The target is a Roadblock/LAMTOR2 domain-containing protein from Mucorales.

Target sequence: MESNFNQVCSRLFYSGLLVAMVTDRDGVVILKSSVCDEAKEAMIEPTMPTKFTIANNQASKLGLEHNKSIISVYEQYQVIQLDQSPLIITVIANSKANTGLFMNLGNDLLKLTEPLVNALNE

Starting minibinder sequence: HSRPRLIYSFSFDLRMIQRSGSKIKIIFNYESSRPLSDEKLEEGAQMLAAWAAEEYPDTEFLSMTIIVTQSVRGEDSDESKVLKVKRFRPKQ

All structures and binding outcomes described here are computed predictions, not measurements.

## Binder positions 28 and 62

Is tryptophan in place of Phe28, with valine in place of Leu62, a gain, a loss or a wash? A predicted wash, so the starting design remains the parent. On the binder's second strand, tryptophan keeps phenylalanine's contact with target Ile70, reaches target Ala59 and Asn67, and hydrogen-bonds to the latter. The pose shifts, and binder Leu36 leaves target Leu64, perhaps offsetting the additions. Binder position 62, on the third strand, makes no lasting contact in either form.

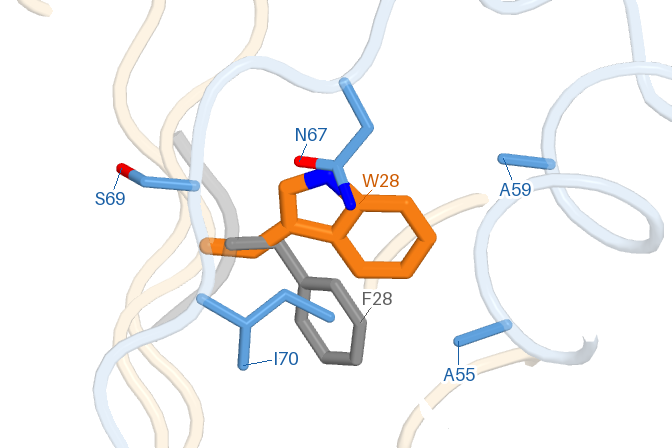
Tryptophan (orange) in place of Phe28 (gray), with target Ala59, Asn67 and Ile70 (blue). Here and below, any dashes link polar atoms that lie close in one sampled model; some don't hold up in repeat predictions, and the text doesn't count them.

## Binder position 30

Might phenylalanine in place of Tyr30 make this a weaker binder? It is predicted to be stronger, in fact, and the mutant becomes the parent. Either ring on the second strand lies against target Ala59, Leu64 and Asn67, but the binder shifts and its Ile26 meets target Ile70. Tyrosine's hydroxyl had no modelled hydrogen bond to the target, so removing it may spare the cost of burying an unpaired polar group.

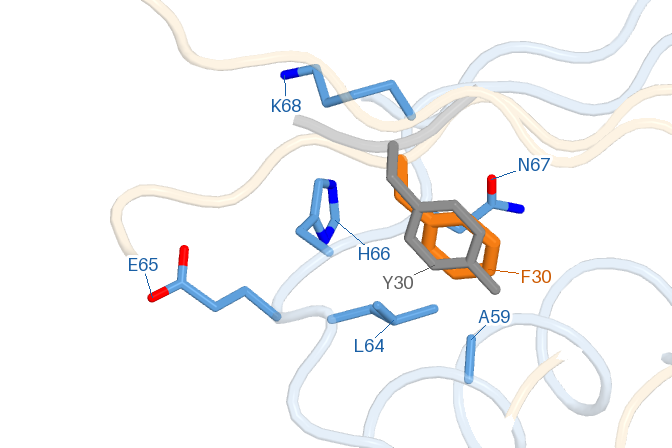
Phenylalanine in place of Tyr30, beside target Ala59, Leu64 and Asn67.

## Binder position 18

What does tyrosine in place of Gln18 do to complex formation? It is predicted to disfavor it, and the parent stays. The glutamine, on the first strand, only grazes target Glu45 and Met48. The mutant cannot be placed reliably on the target, so its contacts offer no explanation.

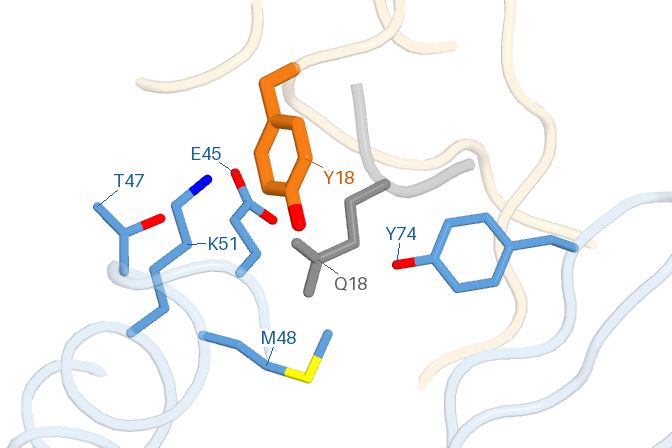
Tyrosine in place of Gln18, laid onto the parent's pose near target Glu45, Met48 and Lys51.

## Binder positions 18 and 32

Do methionine in place of Gln18 and lysine in place of Ser32 strengthen the binder's hold? No, predicted binding gets weaker, and neither is kept. In the parent, Ser32 ends the second strand and brushes target Glu65, while Gln18 is similarly peripheral. With two replacements and an uncertain bound structure, the loss cannot be assigned to either.

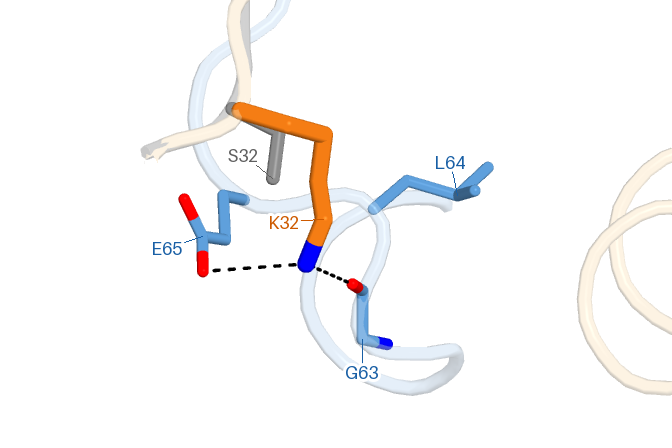
Lysine in place of Ser32, near target Gly63, Leu64 and Glu65.

## Binder positions 7 and 26

Does asparagine in place of Ile7, with phenylalanine in place of Ile26, raise binding? It doesn't; it lowers predicted binding, and the parent stands. Binder Ile7, on the first strand, has no consistent target contact, whereas Ile26 on the second rests against target Ile70. Asparagine might weaken the strand, or the ring might fit poorly, but no dependable pose emerges to test either idea.

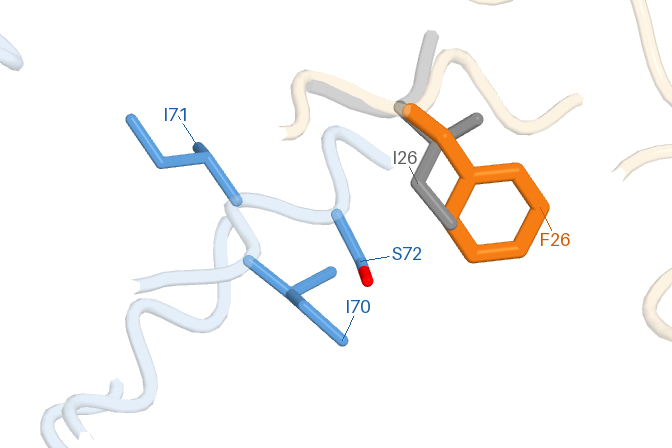
Phenylalanine in place of Ile26, beside target Ile70, Ile71 and Ser72.

## Binder positions 25 and 30

With arginine in place of Lys25 and tyrosine in place of Phe30, would binding suffer? Yes, it is predicted to, and both are dropped. Binder Lys25 pairs with target Val73 through the backbone, which arginine could in principle also do. Restoring tyrosine undoes an earlier gain and plausibly contributes, though the mutant's placement is unresolved and arginine's share is unknown.

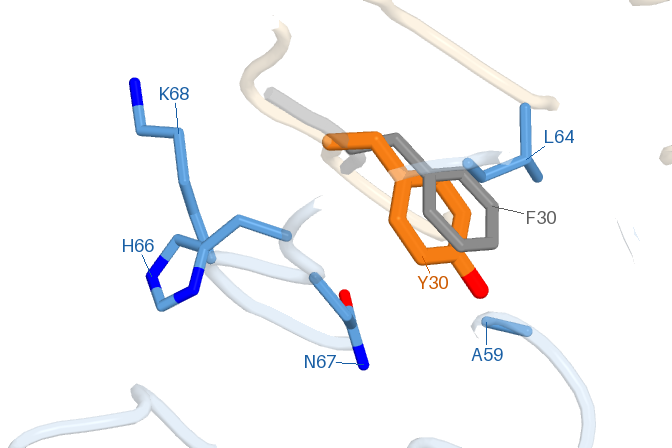
Tyrosine in place of Phe30, near target Ala59, Leu64 and Asn67.

## Binder position 31

Methionine in place of Glu31: gain, loss or wash? A predicted loss, so glutamate stays. This second-strand residue pairs its backbone with target His66 and lies against target Lys68. Removing a negative charge beside that lysine may be the cost, although the mutant gives no trustworthy pose to confirm it.

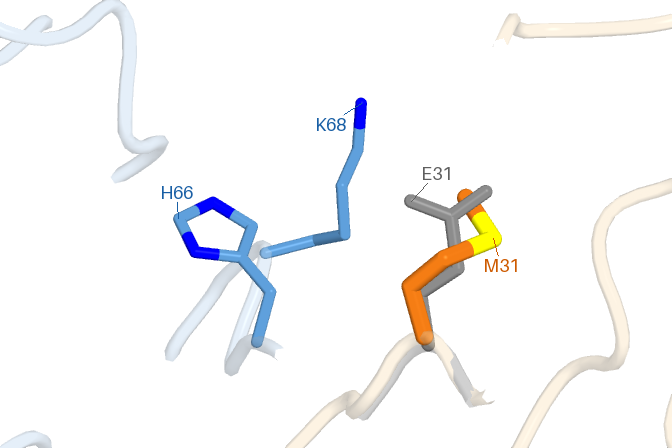
Methionine in place of Glu31, with target His66 and Lys68.

## Binder positions 7 and 11

Could valine in place of Ile7 and alanine in place of Ser11 weaken the binder? The mutant is predicted to be merely equivalent, and is not carried forward. Both sites are on the first strand: position 7 still has no stable target contact, and position 11 still just skims target Ala42. A shift brings binder Phe10 against target Met43 and Ile92 without evident benefit.

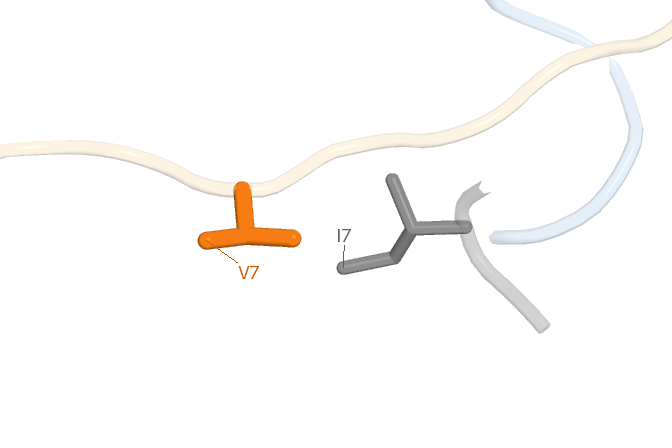
Valine in place of Ile7, with the parent laid onto the new pose and no target residue close enough to draw.

## Binder positions 26 and 48

How do histidine in place of Ile26 and phenylalanine in place of Leu48 affect complex formation? It is predicted to be strongly favored, and this mutant becomes the parent. Histidine trades isoleucine's contact with target Ile70 for a hydrogen bond to target Ser72 and packing against Tyr74, a combination suited to a polar ring. On the first helix, Leu48 hardly reached target Ala55, while the larger phenylalanine meets target Leu64.

The pose also shifts. Binder Phe10 and Phe12 gather on that same leucine, and binder Ser22 hydrogen-bonds to target Glu75, although binder Ile27 loses its packing against target Ile71. Both the new polar bonds and the aromatic cluster may help, and neither replacement can take sole credit.

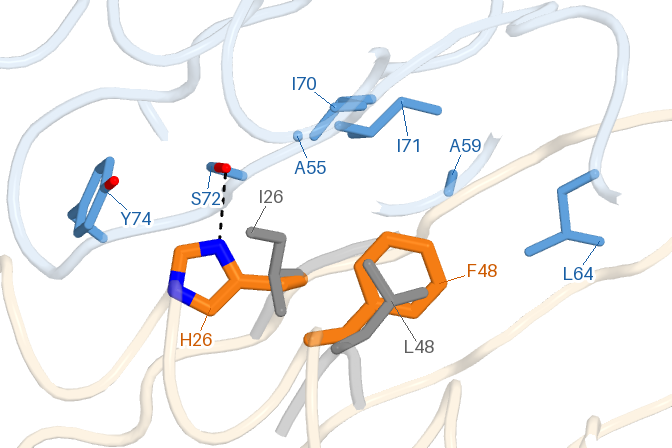
Histidine in place of Ile26 and phenylalanine in place of Leu48, with target Ala55, Leu64, Ile70, Ser72 and Tyr74.

## Binder position 47

Does aspartate in place of Met47 tighten the hold on the target? No, predicted binding gets much weaker, and methionine is retained. From the binder's helix, methionine covers Gln58 and Ala59 of the target's helix, whereas aspartate only brushes target Gln58 and Leu62. Binder Phe48 also comes off target Leu64. A short, charged side chain probably suits this largely nonpolar patch poorly, and a new salt bridge from binder Glu31 to target Lys68 does not rescue it.

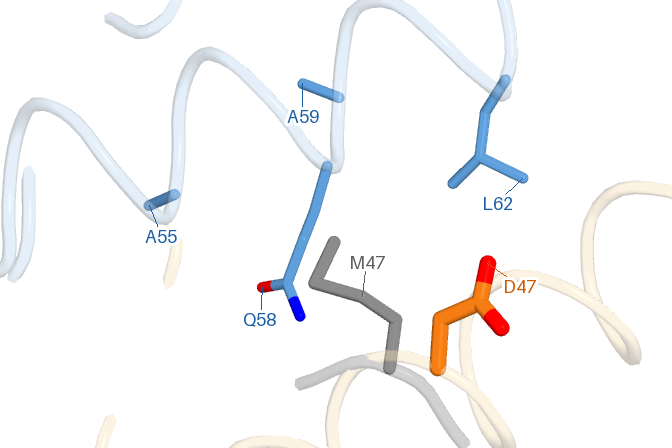
Aspartate in place of Met47, facing target Ala55, Gln58, Ala59 and Leu62.

## Binder position 32

Does methionine in place of Ser32 raise binding? It doesn't; predicted binding falls sharply, and serine stays. In the current parent, serine hydrogen-bonds to target Glu65 and the backbone of target Gly63. Methionine lies along the target's Gly63 to Glu65 loop but makes neither bond, and binder Glu31 and Ser33 lose their hydrogen bonds to target Glu65 too. Extra packing seems a poor substitute for this polar network.

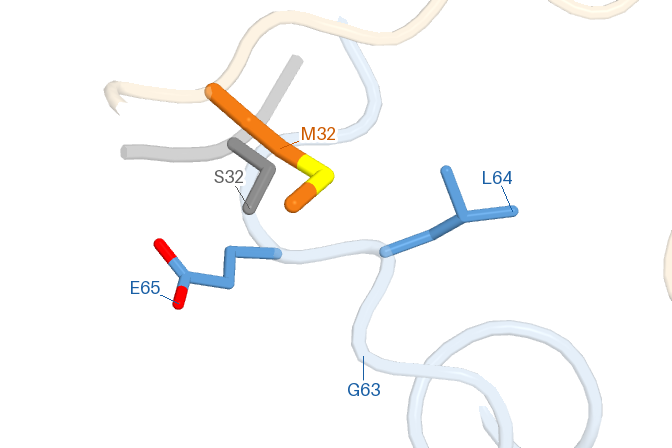
Methionine in place of Ser32, against target Gly63, Leu64 and Glu65.

## Binder positions 28 and 56

Would binding suffer with proline in place of Phe28 and arginine in place of Tyr56? No, it is expected to hold steady, and the parent is unchanged. Proline often disrupts strands, yet here it keeps the contact with target Ile70, while arginine, in a loop, still lies against target Tyr74. Binder Glu31 gains a salt bridge to target Lys68 as binder Glu55 loses one to target Lys51, possibly an even trade.

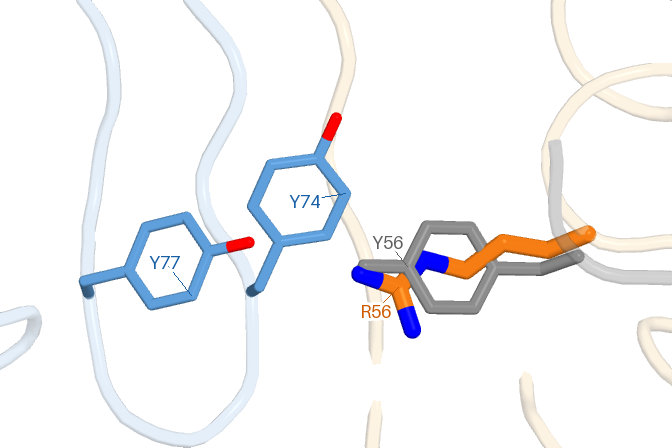
Arginine in place of Tyr56, near target Tyr74 and Tyr77.

## Binder positions 23 and 43

Arginine in place of Lys23 and glutamine in place of Glu43: gain, loss or wash? The prediction is a wash, and neither is adopted. On the second strand, arginine grazes target Val73 as lysine did, adding only a faint touch on target Tyr74. On the helix, glutamine preserves the packing against target Leu62, a contact unlikely to need a charge.

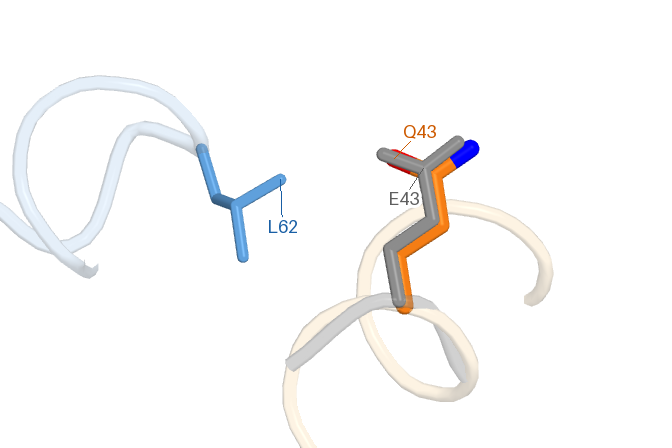
Glutamine in place of Glu43, beside target Leu62.

## Binder positions 30 and 44

Might arginine in place of Phe30 and proline in place of Gly44 give a weaker binder? A stronger one is predicted, and the mutant becomes the parent. Arginine keeps the ring's contacts with target Ala59, Leu64, His66 and Asn67. It adds hydrogen bonds to the target's Asn56 and Ser60 side chains and to its backbone at Asn56, Leu64 and His66. Unlike tyrosine's hydroxyl, this polar tip finds partners, perhaps because it has a long, flexible stem.

In the helix, proline settles against target Leu62 and Leu64, where glycine scarcely reached the former. Binder Glu31 also gains a salt bridge to target Lys68, while binder Phe48 leaves target Leu64. The two replacements' contributions cannot be separated.

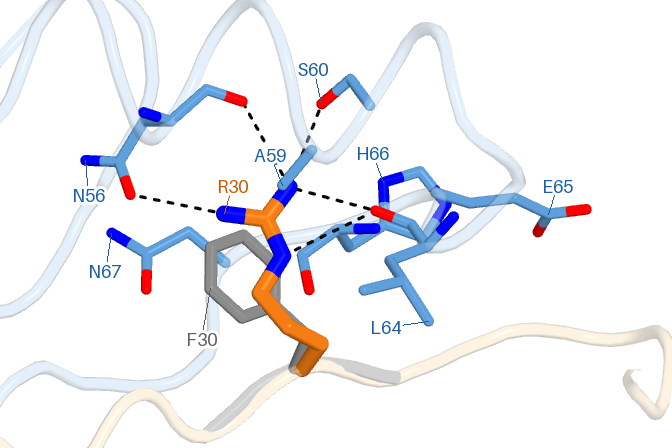
Arginine in place of Phe30, among target Asn56, Ala59, Ser60, Leu64, His66 and Asn67.

## Binder positions 10 and 31

What happens to complex formation with isoleucine in place of Phe10 and histidine in place of Glu31? It is predicted to be strongly disfavored, so both are discarded. On the first strand, isoleucine nearly loses the contact phenylalanine made with target Leu64. Histidine keeps the backbone bond to target His66 but lies against target Asn67, giving up the salt bridge to Lys68. Binder Asn29 also loses its backbone pairing with that lysine. Either replacement could be responsible, though the earlier methionine mutant suggests Glu31 matters.

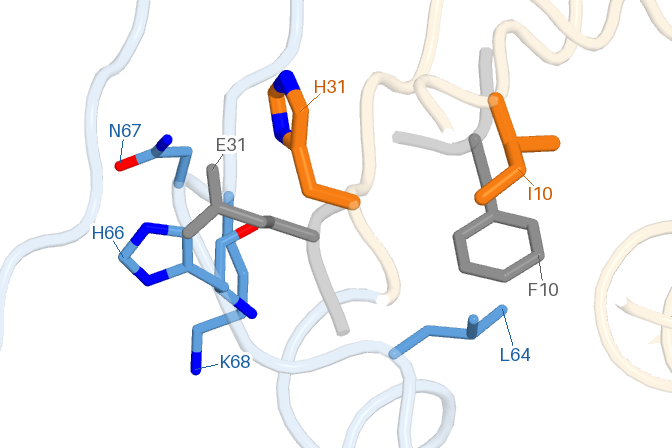
Histidine in place of Glu31 and isoleucine in place of Phe10, with target Leu64, His66, Asn67 and Lys68.

## Binder positions 12 and 32

Do leucine in place of Phe12 and asparagine in place of Ser32 strengthen the binder's grip? No, predicted binding is far weaker, and the parent stays. Leucine, on the first strand, hardly reaches target Leu64, which phenylalanine covered. Asparagine bonds to the target backbone at Gly63 and Glu65 but lacks serine's bond to the Glu65 side chain. Nearby, binder Arg30 loses its bond to target His66, and binder Glu31 its salt bridge. Thinner packing and a disturbed polar network may both contribute.

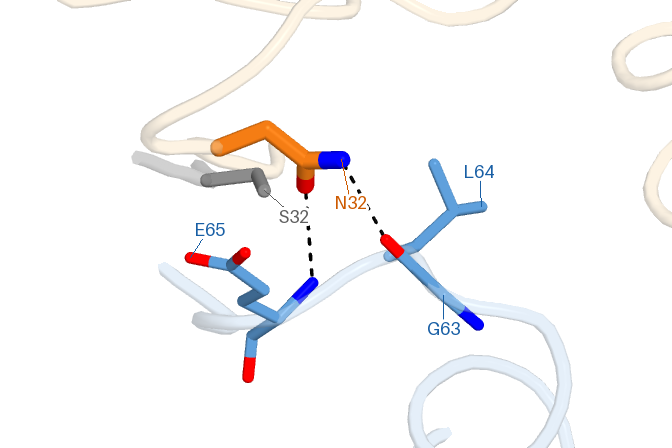
Asparagine in place of Ser32, beside target Gly63, Leu64 and Glu65.

## The resulting design

Which design comes out best? It carries histidine in place of Ile26, arginine in place of Tyr30, proline in place of Gly44 and phenylalanine in place of Leu48. It is predicted to bind far better than the start, with a confidently modelled interface.

Final sequence: HSRPRLIYSFSFDLRMIQRSGSKIKHIFNRESSRPLSDEKLEEPAQMFAAWAAEEYPDTEFLSMTIIVTQSVRGEDSDESKVLKVKRFRPKQ

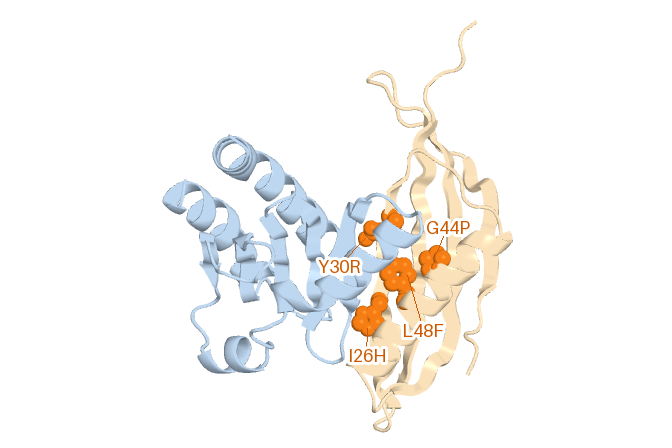
The whole final complex, with the target pale blue, the binder pale orange and the side chains that differ from the start as orange spheres.

What does this target want from a binder? The predictions favor a strand whose backbone, at positions 25, 27, 29 and 31, pairs with the target between His66 and Val73. Along it they favor polar side chains with specific partners: histidine at 26 for target Ser72, arginine at 30 for target Asn56 and Ser60, glutamate at 31 for target Lys68, and a small serine at 32 for target Glu65.

Beside that strand, they favor nonpolar cover. Binder Phe10, Phe12 and Pro44 surround target Leu64, while binder Met47, Phe48 and Trp51 lie on the target's helix. The support for positions 10, 12, 26, 44 and 48, and for arginine at 30, comes from paired replacements.

The predictions argue against aspartate at binder position 47, larger residues at 32, giving up glutamate at 31 and tyrosine at 18, and more tentatively against shrinking the aromatic residues at 10 and 12.